This site on cyanate hydratase mixes greasy patches with charges of both signs. Tryptophan, leucine and methionine lie near lysines and acidic side chains, so a binder has to cover nonpolar surface while compensating for the water it strips from polar groups.

The target sequence is: MITCRTQVTDMIQSAKILKGIKWSQIAEVVGQSKEWSTAACLGQMAMTKQQAEAVGALLALTDEAIAWLQFVPYKGSLPTEVPTDPEYQSA

The starting design, a 92-residue helical minibinder, is: SKEKRRKFINAATTLLDFLEEDAAENDDEEDKKTVKELKKLFKEAKKDPSKVEKFIKYLSKYIKKYLKKNGASKETIKAFDNAIKIMKDYIA

The predicted pose of the binder on its target:
Amino acid sequence: MITCRTQVTDMIQSAKILKGIKWSQIAEVVGQSKEWSTAACLGQMAMTKQQAEAVGALLALTDEAIAWLQFVPYKGSLPTEVPTDPEYQSA
Amino acid sequence: SKEKRRKFINAATTLLDFLEEDAAENDDEEDKKTVKELKKLFKEAKKDPSKVEKFIKYLSKYIKKYLKKNGASKETIKAFDNAIKIMKDYIA
């Protein structure tokens, strides 16, 4: 059960170490620069469904983790939400 | 707090891993030296919270230089600024 975005970043880091995968390989399947792809894995950008699924296939992520990659963590940051009162990020 | 420390370690570990891989790919001796120094500061900061501010300042300066050198998009620069803010919350 994933309850916060940092758990997904931890899962990605663990999978990278276990599988010997580099950030350049992640960027290749994302189709973006290394820096864009790393920022997305840190939860600072939303991946498209296709990008999240590609990363998930590469790293053997769960469907739950793949879904989390498609959204920026809350500071009002679901793709359809108004960005106000960023209480969540200050924790 | 324990949650803020976890977020700090999570972000710092990811960013250092990214920078280390990039320095190796570019075979840039100055970048390798900088990453080595940052990794030492991170190891110290994990054990001693009083070292965290110095680490974040150095990491932030280096990341901004990296993003400018590589022509990162405004979106990507903002995303890294947000990651740095998350780390700063640990020592706020």

All structures here are computed, and every outcome comes from predictions about the interface, not from measured affinity. Changes always refer to the binder, and each variant is built on, and compared with, the best design so far.

## Variant 1

With T14->V/D89->E, predicted affinity is higher. In the binder's first helix, T14 hydrogen-bonds to target Q13 and rests against W23 and L42. Valine gives up that bond but touches all three, while binder D17 gains a hydrogen bond to Q13. Position 89 makes no lasting contact either way, so a better nonpolar fit at 14 is the likelier explanation, though it is not isolated. Both changes carry forward.

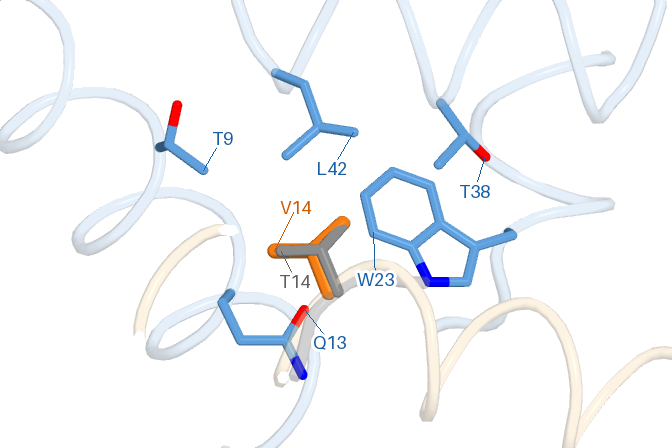
T14->V near target Q13, W23 and L42, with the old side chain gray, the new one orange and target residues blue. Here and below, any dashes link polar atoms that lie close in one sampled model; only those that persist from model to model count as bonds in the text.

## Variant 2

E21->P/F80->Y is predicted to diminish binding sharply. Binder E21 forms a salt bridge with target K16, lies against K22 and W23, and hydrogen-bonds to the W23 backbone. Proline keeps none of this and may distort the helix. In the fourth helix, Y80 adds a hydrogen bond to the target E35 backbone, but the binder shifts and loses both salt bridges to target K34.

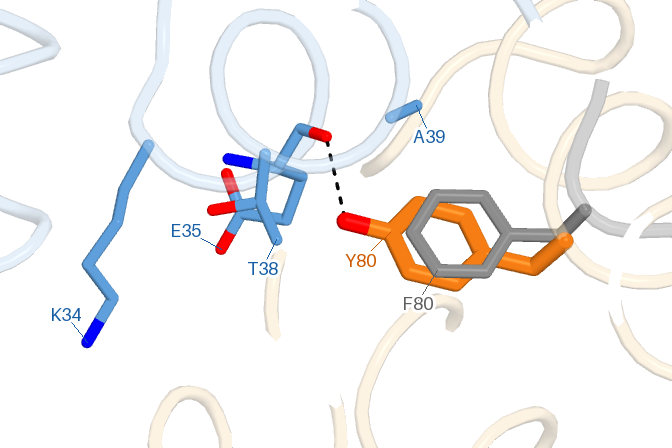
F80->Y beside target K34, E35, T38 and A39.

## Variant 3

D17->S/E21->D leaves predicted affinity about the same. Serine trades the salt bridge to target K16 for a hydrogen bond and still bonds to Q13 and W23, while the shorter acid at 21 keeps all of glutamate's contacts. That preserved network probably explains the tolerance. Neither change is kept.

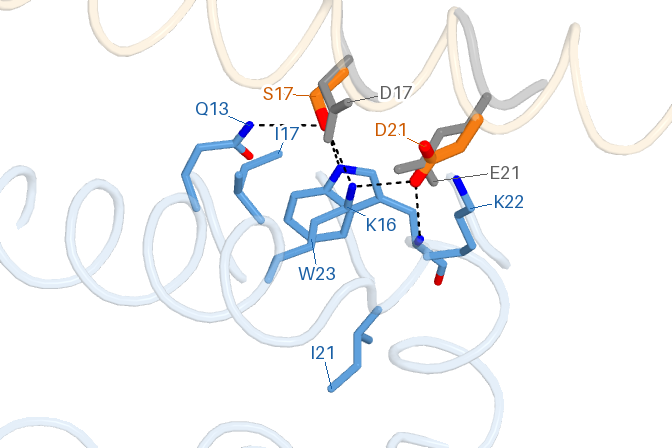
D17->S/E21->D near target Q13, K16, K22 and W23.

## Variant 4

E25->I/N70->A underperforms badly in silico, with no reliable bound arrangement. Binder E25 pairs with target K34, which isoleucine cannot do, whereas N70 in the third helix only grazes target E35. The missing charge is a plausible cause, though a structural role for N70 is also possible.

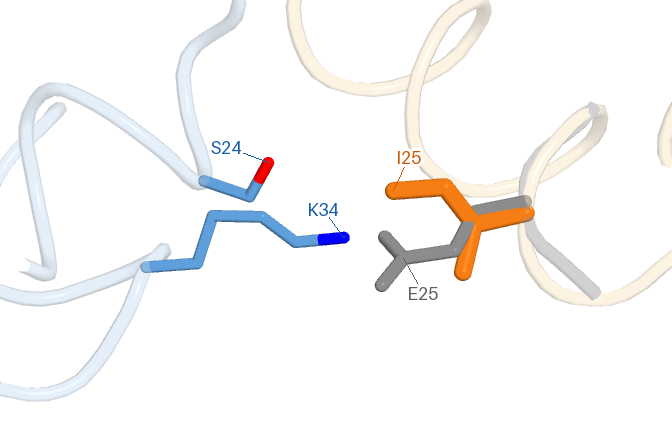
E25->I near target S24 and K34, with the variant overlaid on the earlier pose.

## Variant 5

For N70->V/F80->T, predicted affinity is far lower, and the binder cannot be placed with confidence. Its F80 ring normally covers target E35 and A39, and threonine is probably too small to substitute. However, this variant shares the loss of N70 with the previous one, so either position could contribute.

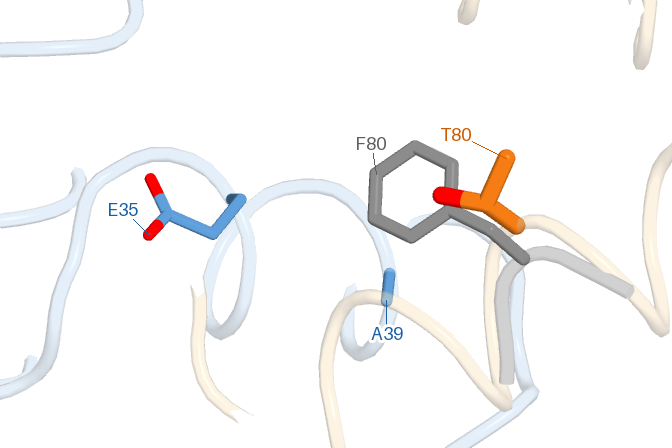
F80->T near target E35 and A39, superimposed on the earlier pose.

## Variant 6

D17->E/A72->S is expected to reduce affinity. Binder D17 links target Q13, K16 and W23, but glutamate retains only the hydrogen bond to Q13, suggesting that it is too long. Serine, in the loop before the fourth helix, adds a hydrogen bond to target E35 that apparently does not compensate.

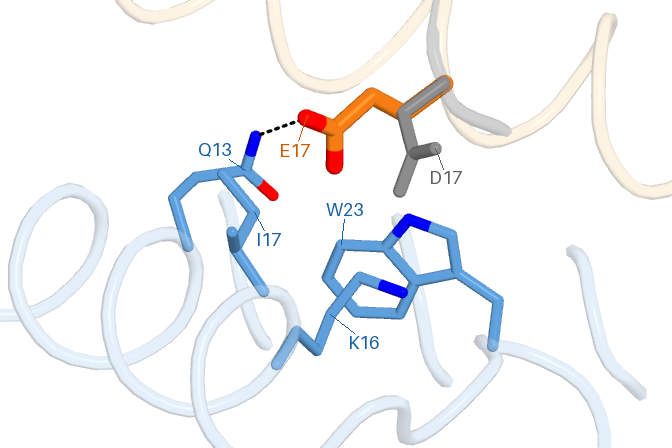
D17->E among target Q13, K16, I17 and W23.

## Variant 7

N10->K/F18->L underperforms in silico. In the first helix, lysine makes a salt bridge with target D10 but gives up asparagine's contacts with T6 and T9. Leucine still meets target W23, K34 and T38, but no longer E35. Reduced surface coverage at either position may outweigh the new ion pair.

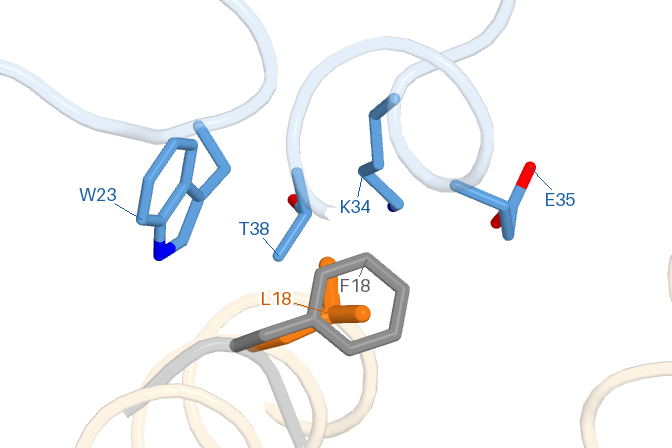
F18->L beside target W23, K34, E35 and T38.

## Variant 8

Predicted affinity is much lower with A11->M/A79->R. Methionine makes fuller contact with target L42. Arginine keeps alanine's contacts with target Q44 and M45 and adds a hydrogen bond to the Q44 backbone, while binder E75 loses M45. These contacts do not explain so large a drop, although crowding at two formerly small positions might.

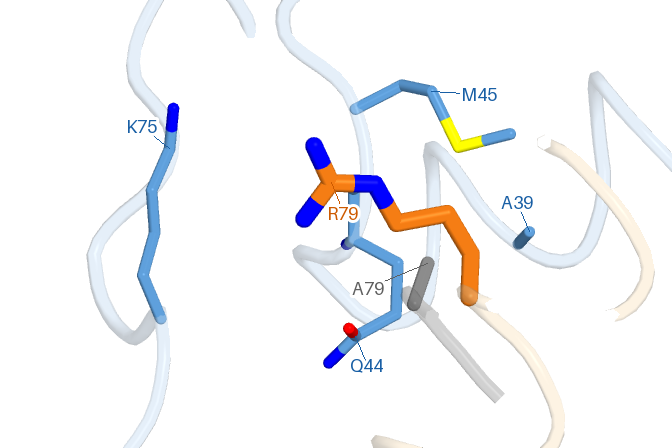
A79->R near target A39, Q44, M45 and K75.

## Variant 9

A72->Y/F80->Y is predicted to diminish binding. Both tyrosines touch and hydrogen-bond to target E35, Y80 through its backbone, and binder Y66 bonds to it too. Yet binder D22 now sits close to that same acid. Repulsion, or the cost of burying polar groups, may outweigh the added bonds.

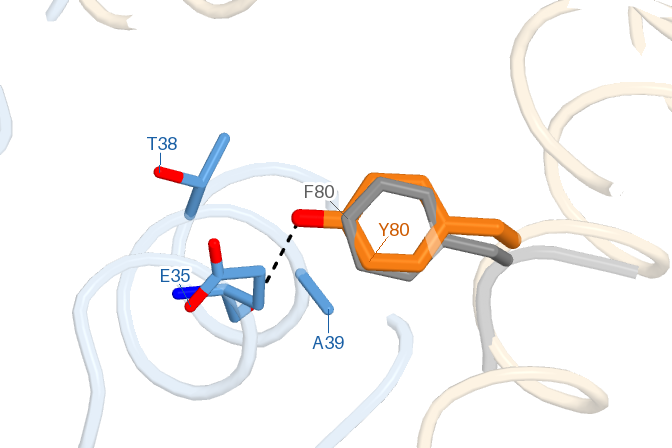
F80->Y against target E35, T38 and A39.

## Variant 10

V14->S/E21->R is expected to reduce affinity greatly, and no dependable complex emerges. Serine offers less nonpolar surface to target W23 and L42, while arginine puts a positive charge where glutamate paired with target K16. Either could be responsible.

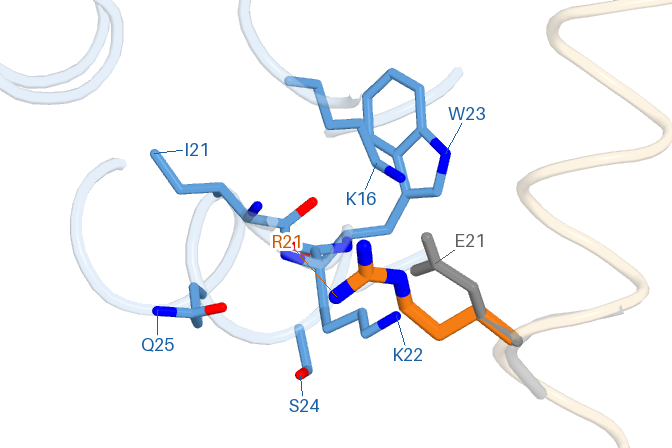
E21->R near target K16, K22 and W23, overlaid on the earlier pose.

## Variant 11

With A72->E/N82->M, predicted affinity is lower. Glutamate hydrogen-bonds to target S33 but brings its negative charge close to E35. Position 82 only brushes target Q44 with either side chain, so repulsion at the loop is the more evident suspect.

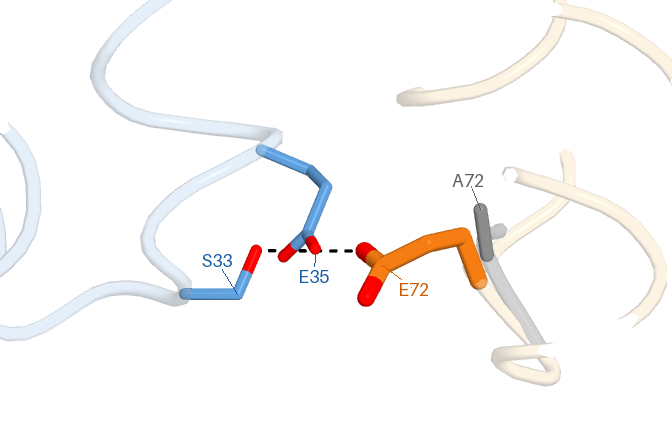
A72->E beside target S33 and E35.

## Variant 12

V14->R/D17->N falls far short in silico, leaving the binding mode uncertain. Arginine puts a long, charged side chain where valine fits against target W23 and L42, and asparagine cannot form a salt bridge with K16. Since uncharged serine was tolerated at 17 in variant 3, position 14 seems the likelier problem.

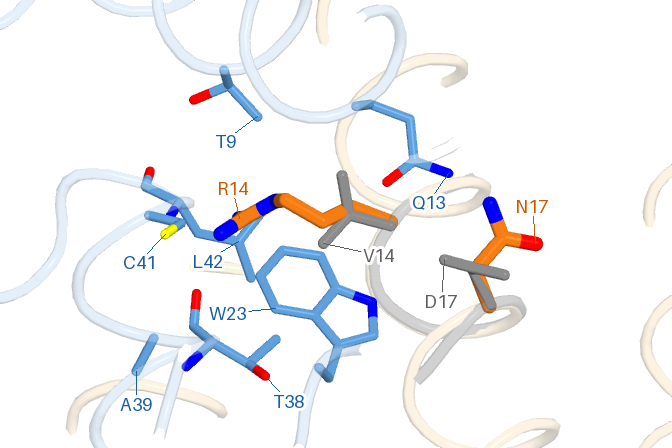
V14->R/D17->N near target Q13, W23 and L42, superimposed on the earlier pose.

## Variant 13

N10->V/A72->I is predicted to boost binding. Valine gives up asparagine's hydrogen bonds to target D10 and the T6 backbone but lies against T6, T9 and D10. Isoleucine settles against target E35, which alanine hardly reached. Binder Y66 now touches and hydrogen-bonds to E35, and N82 meets target Q44, although binder L67 loses E35.

Nonpolar contact without extra polar groups to bury may be the advantage, but the two changes cannot be separated. The Y66 bond alone is not enough, since it also appears in variants that underperform. Both changes carry forward.

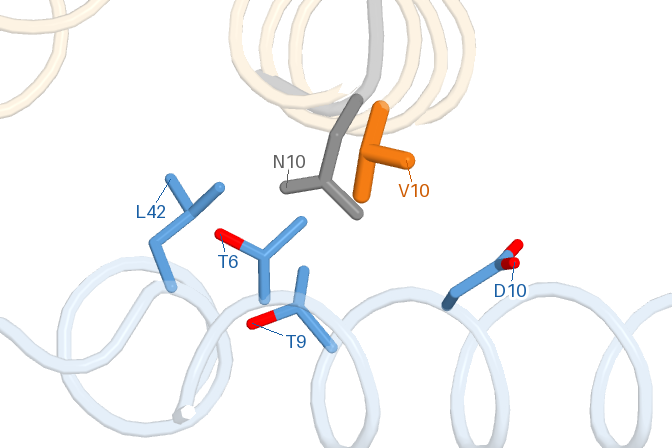
N10->V near target T6, T9, D10 and L42.

## Variant 14

E21->R/A83->F lowers predicted affinity drastically, with no trustworthy placement of the binder. Arginine again replaces the acidic partner of target K16, and phenylalanine adds bulk where alanine skims target L42 and Q44. A second large drop with R21 points toward charge repulsion, though crowding at 83 may contribute.

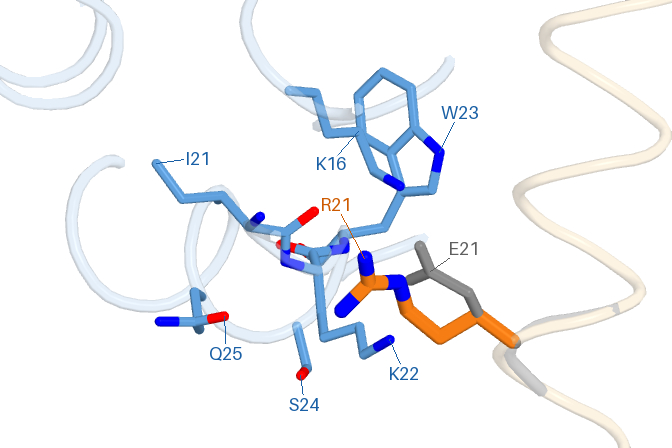
E21->R near target K16, K22 and W23, laid over the earlier pose.

## Variant 15

V10->H/F18->Q is expected to reduce affinity severely. Histidine hydrogen-bonds to target D10 but loses T9. Glutamine keeps target W23 and T38 but loses K34 and E35. Binder R6, K7 and T13 also lose contacts, and binder D22 approaches target E35. Together these suggest a less well seated first helix.

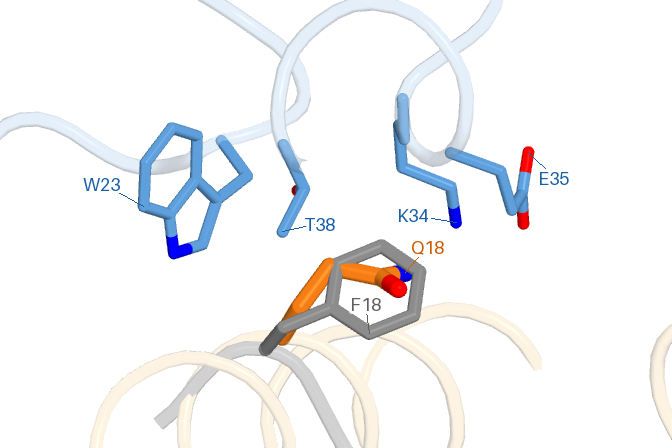
F18->Q beside target W23, K34, E35 and T38.

## Variant 16

E21->Q/I86->F underperforms in silico. Glutamine keeps the hydrogen bond to the target W23 backbone but loses the K16 salt bridge, again suggesting that charge matters at 21. Phenylalanine loses isoleucine's marginal contact with target Q44, and binder R6 no longer pairs with target D10, so other causes remain possible.

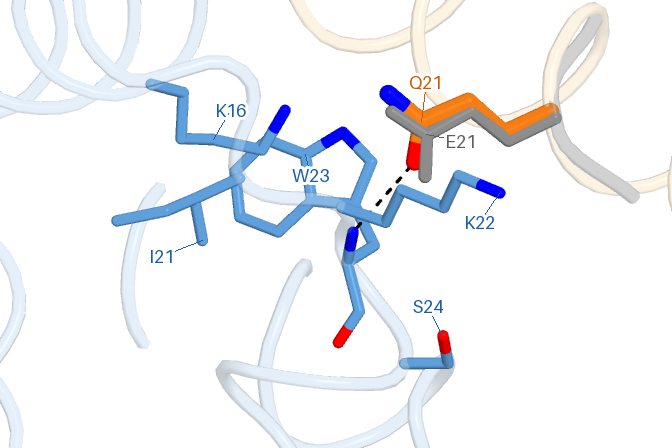
E21->Q near target K16, K22 and W23.

## Variant 17

Predicted affinity is far lower for L41->M/F80->N. Binder position 41, in the second helix, has no persistent target contact in either form. Asparagine scarcely reaches target E35 and A39, so losing the ring is the likelier cause, though an effect of M41 on the fold is not excluded.

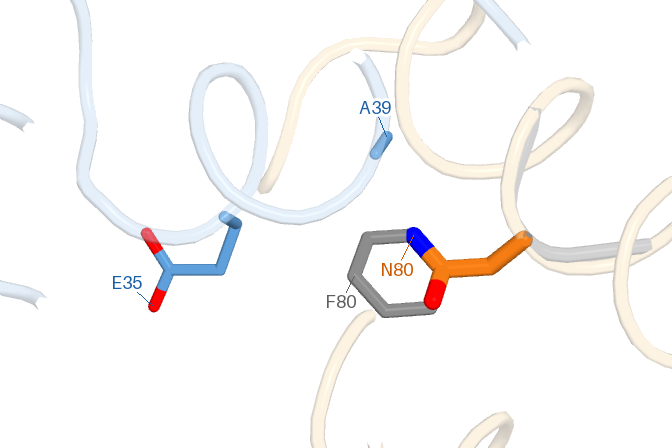
F80->N near target E35 and A39, with the previous binder overlaid on the new pose.

## What this target wants

The best design overall is variant 13, carrying N10->V/T14->V/A72->I/D89->E. It far outperforms the start in silico, and its interface is predicted with confidence.

Its sequence is: SKEKRRKFIVAATVLLDFLEEDAAENDDEEDKKTVKELKKLFKEAKKDPSKVEKFIKYLSKYIKKYLKKNGISKETIKAFDNAIKIMKEYIA

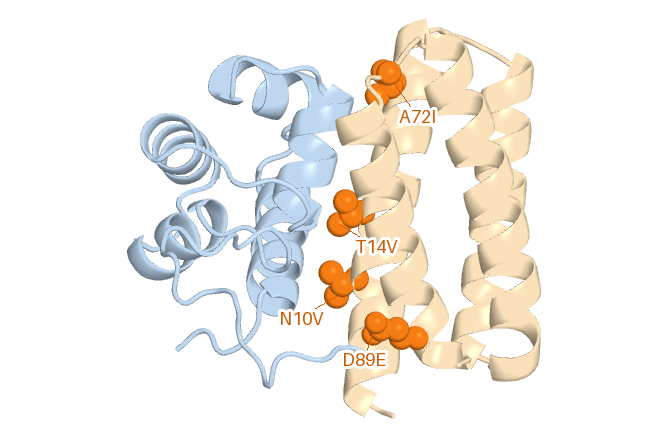
The final complex, with the target pale blue, the binder pale orange and side chains that differ from the start as orange spheres.

Because changes came in pairs, individual preferences are inferences. The predictions favor compact nonpolar side chains at binder 10, against target T6 and T9, and at 14, against target W23 and L42. They favor phenylalanine at 18, spanning target W23 to T38, and at 80, covering target E35 and A39. Isoleucine suits 72 beside target E35, and alanine appears to suit 11 and 79.

Around those contacts, the predictions favor a short hydrogen-bonding side chain at 17, an acid at 21 for target K16, and retaining binder D22 and E25 for target K34. They disfavor positive charge at 14 or 21, an acid at 72, and smaller or more polar replacements for either phenylalanine. Extra hydrogen bonds do not reliably help here, and both improvements involve replacing a polar interface side chain with valine while keeping the acidic partners of the target's lysines.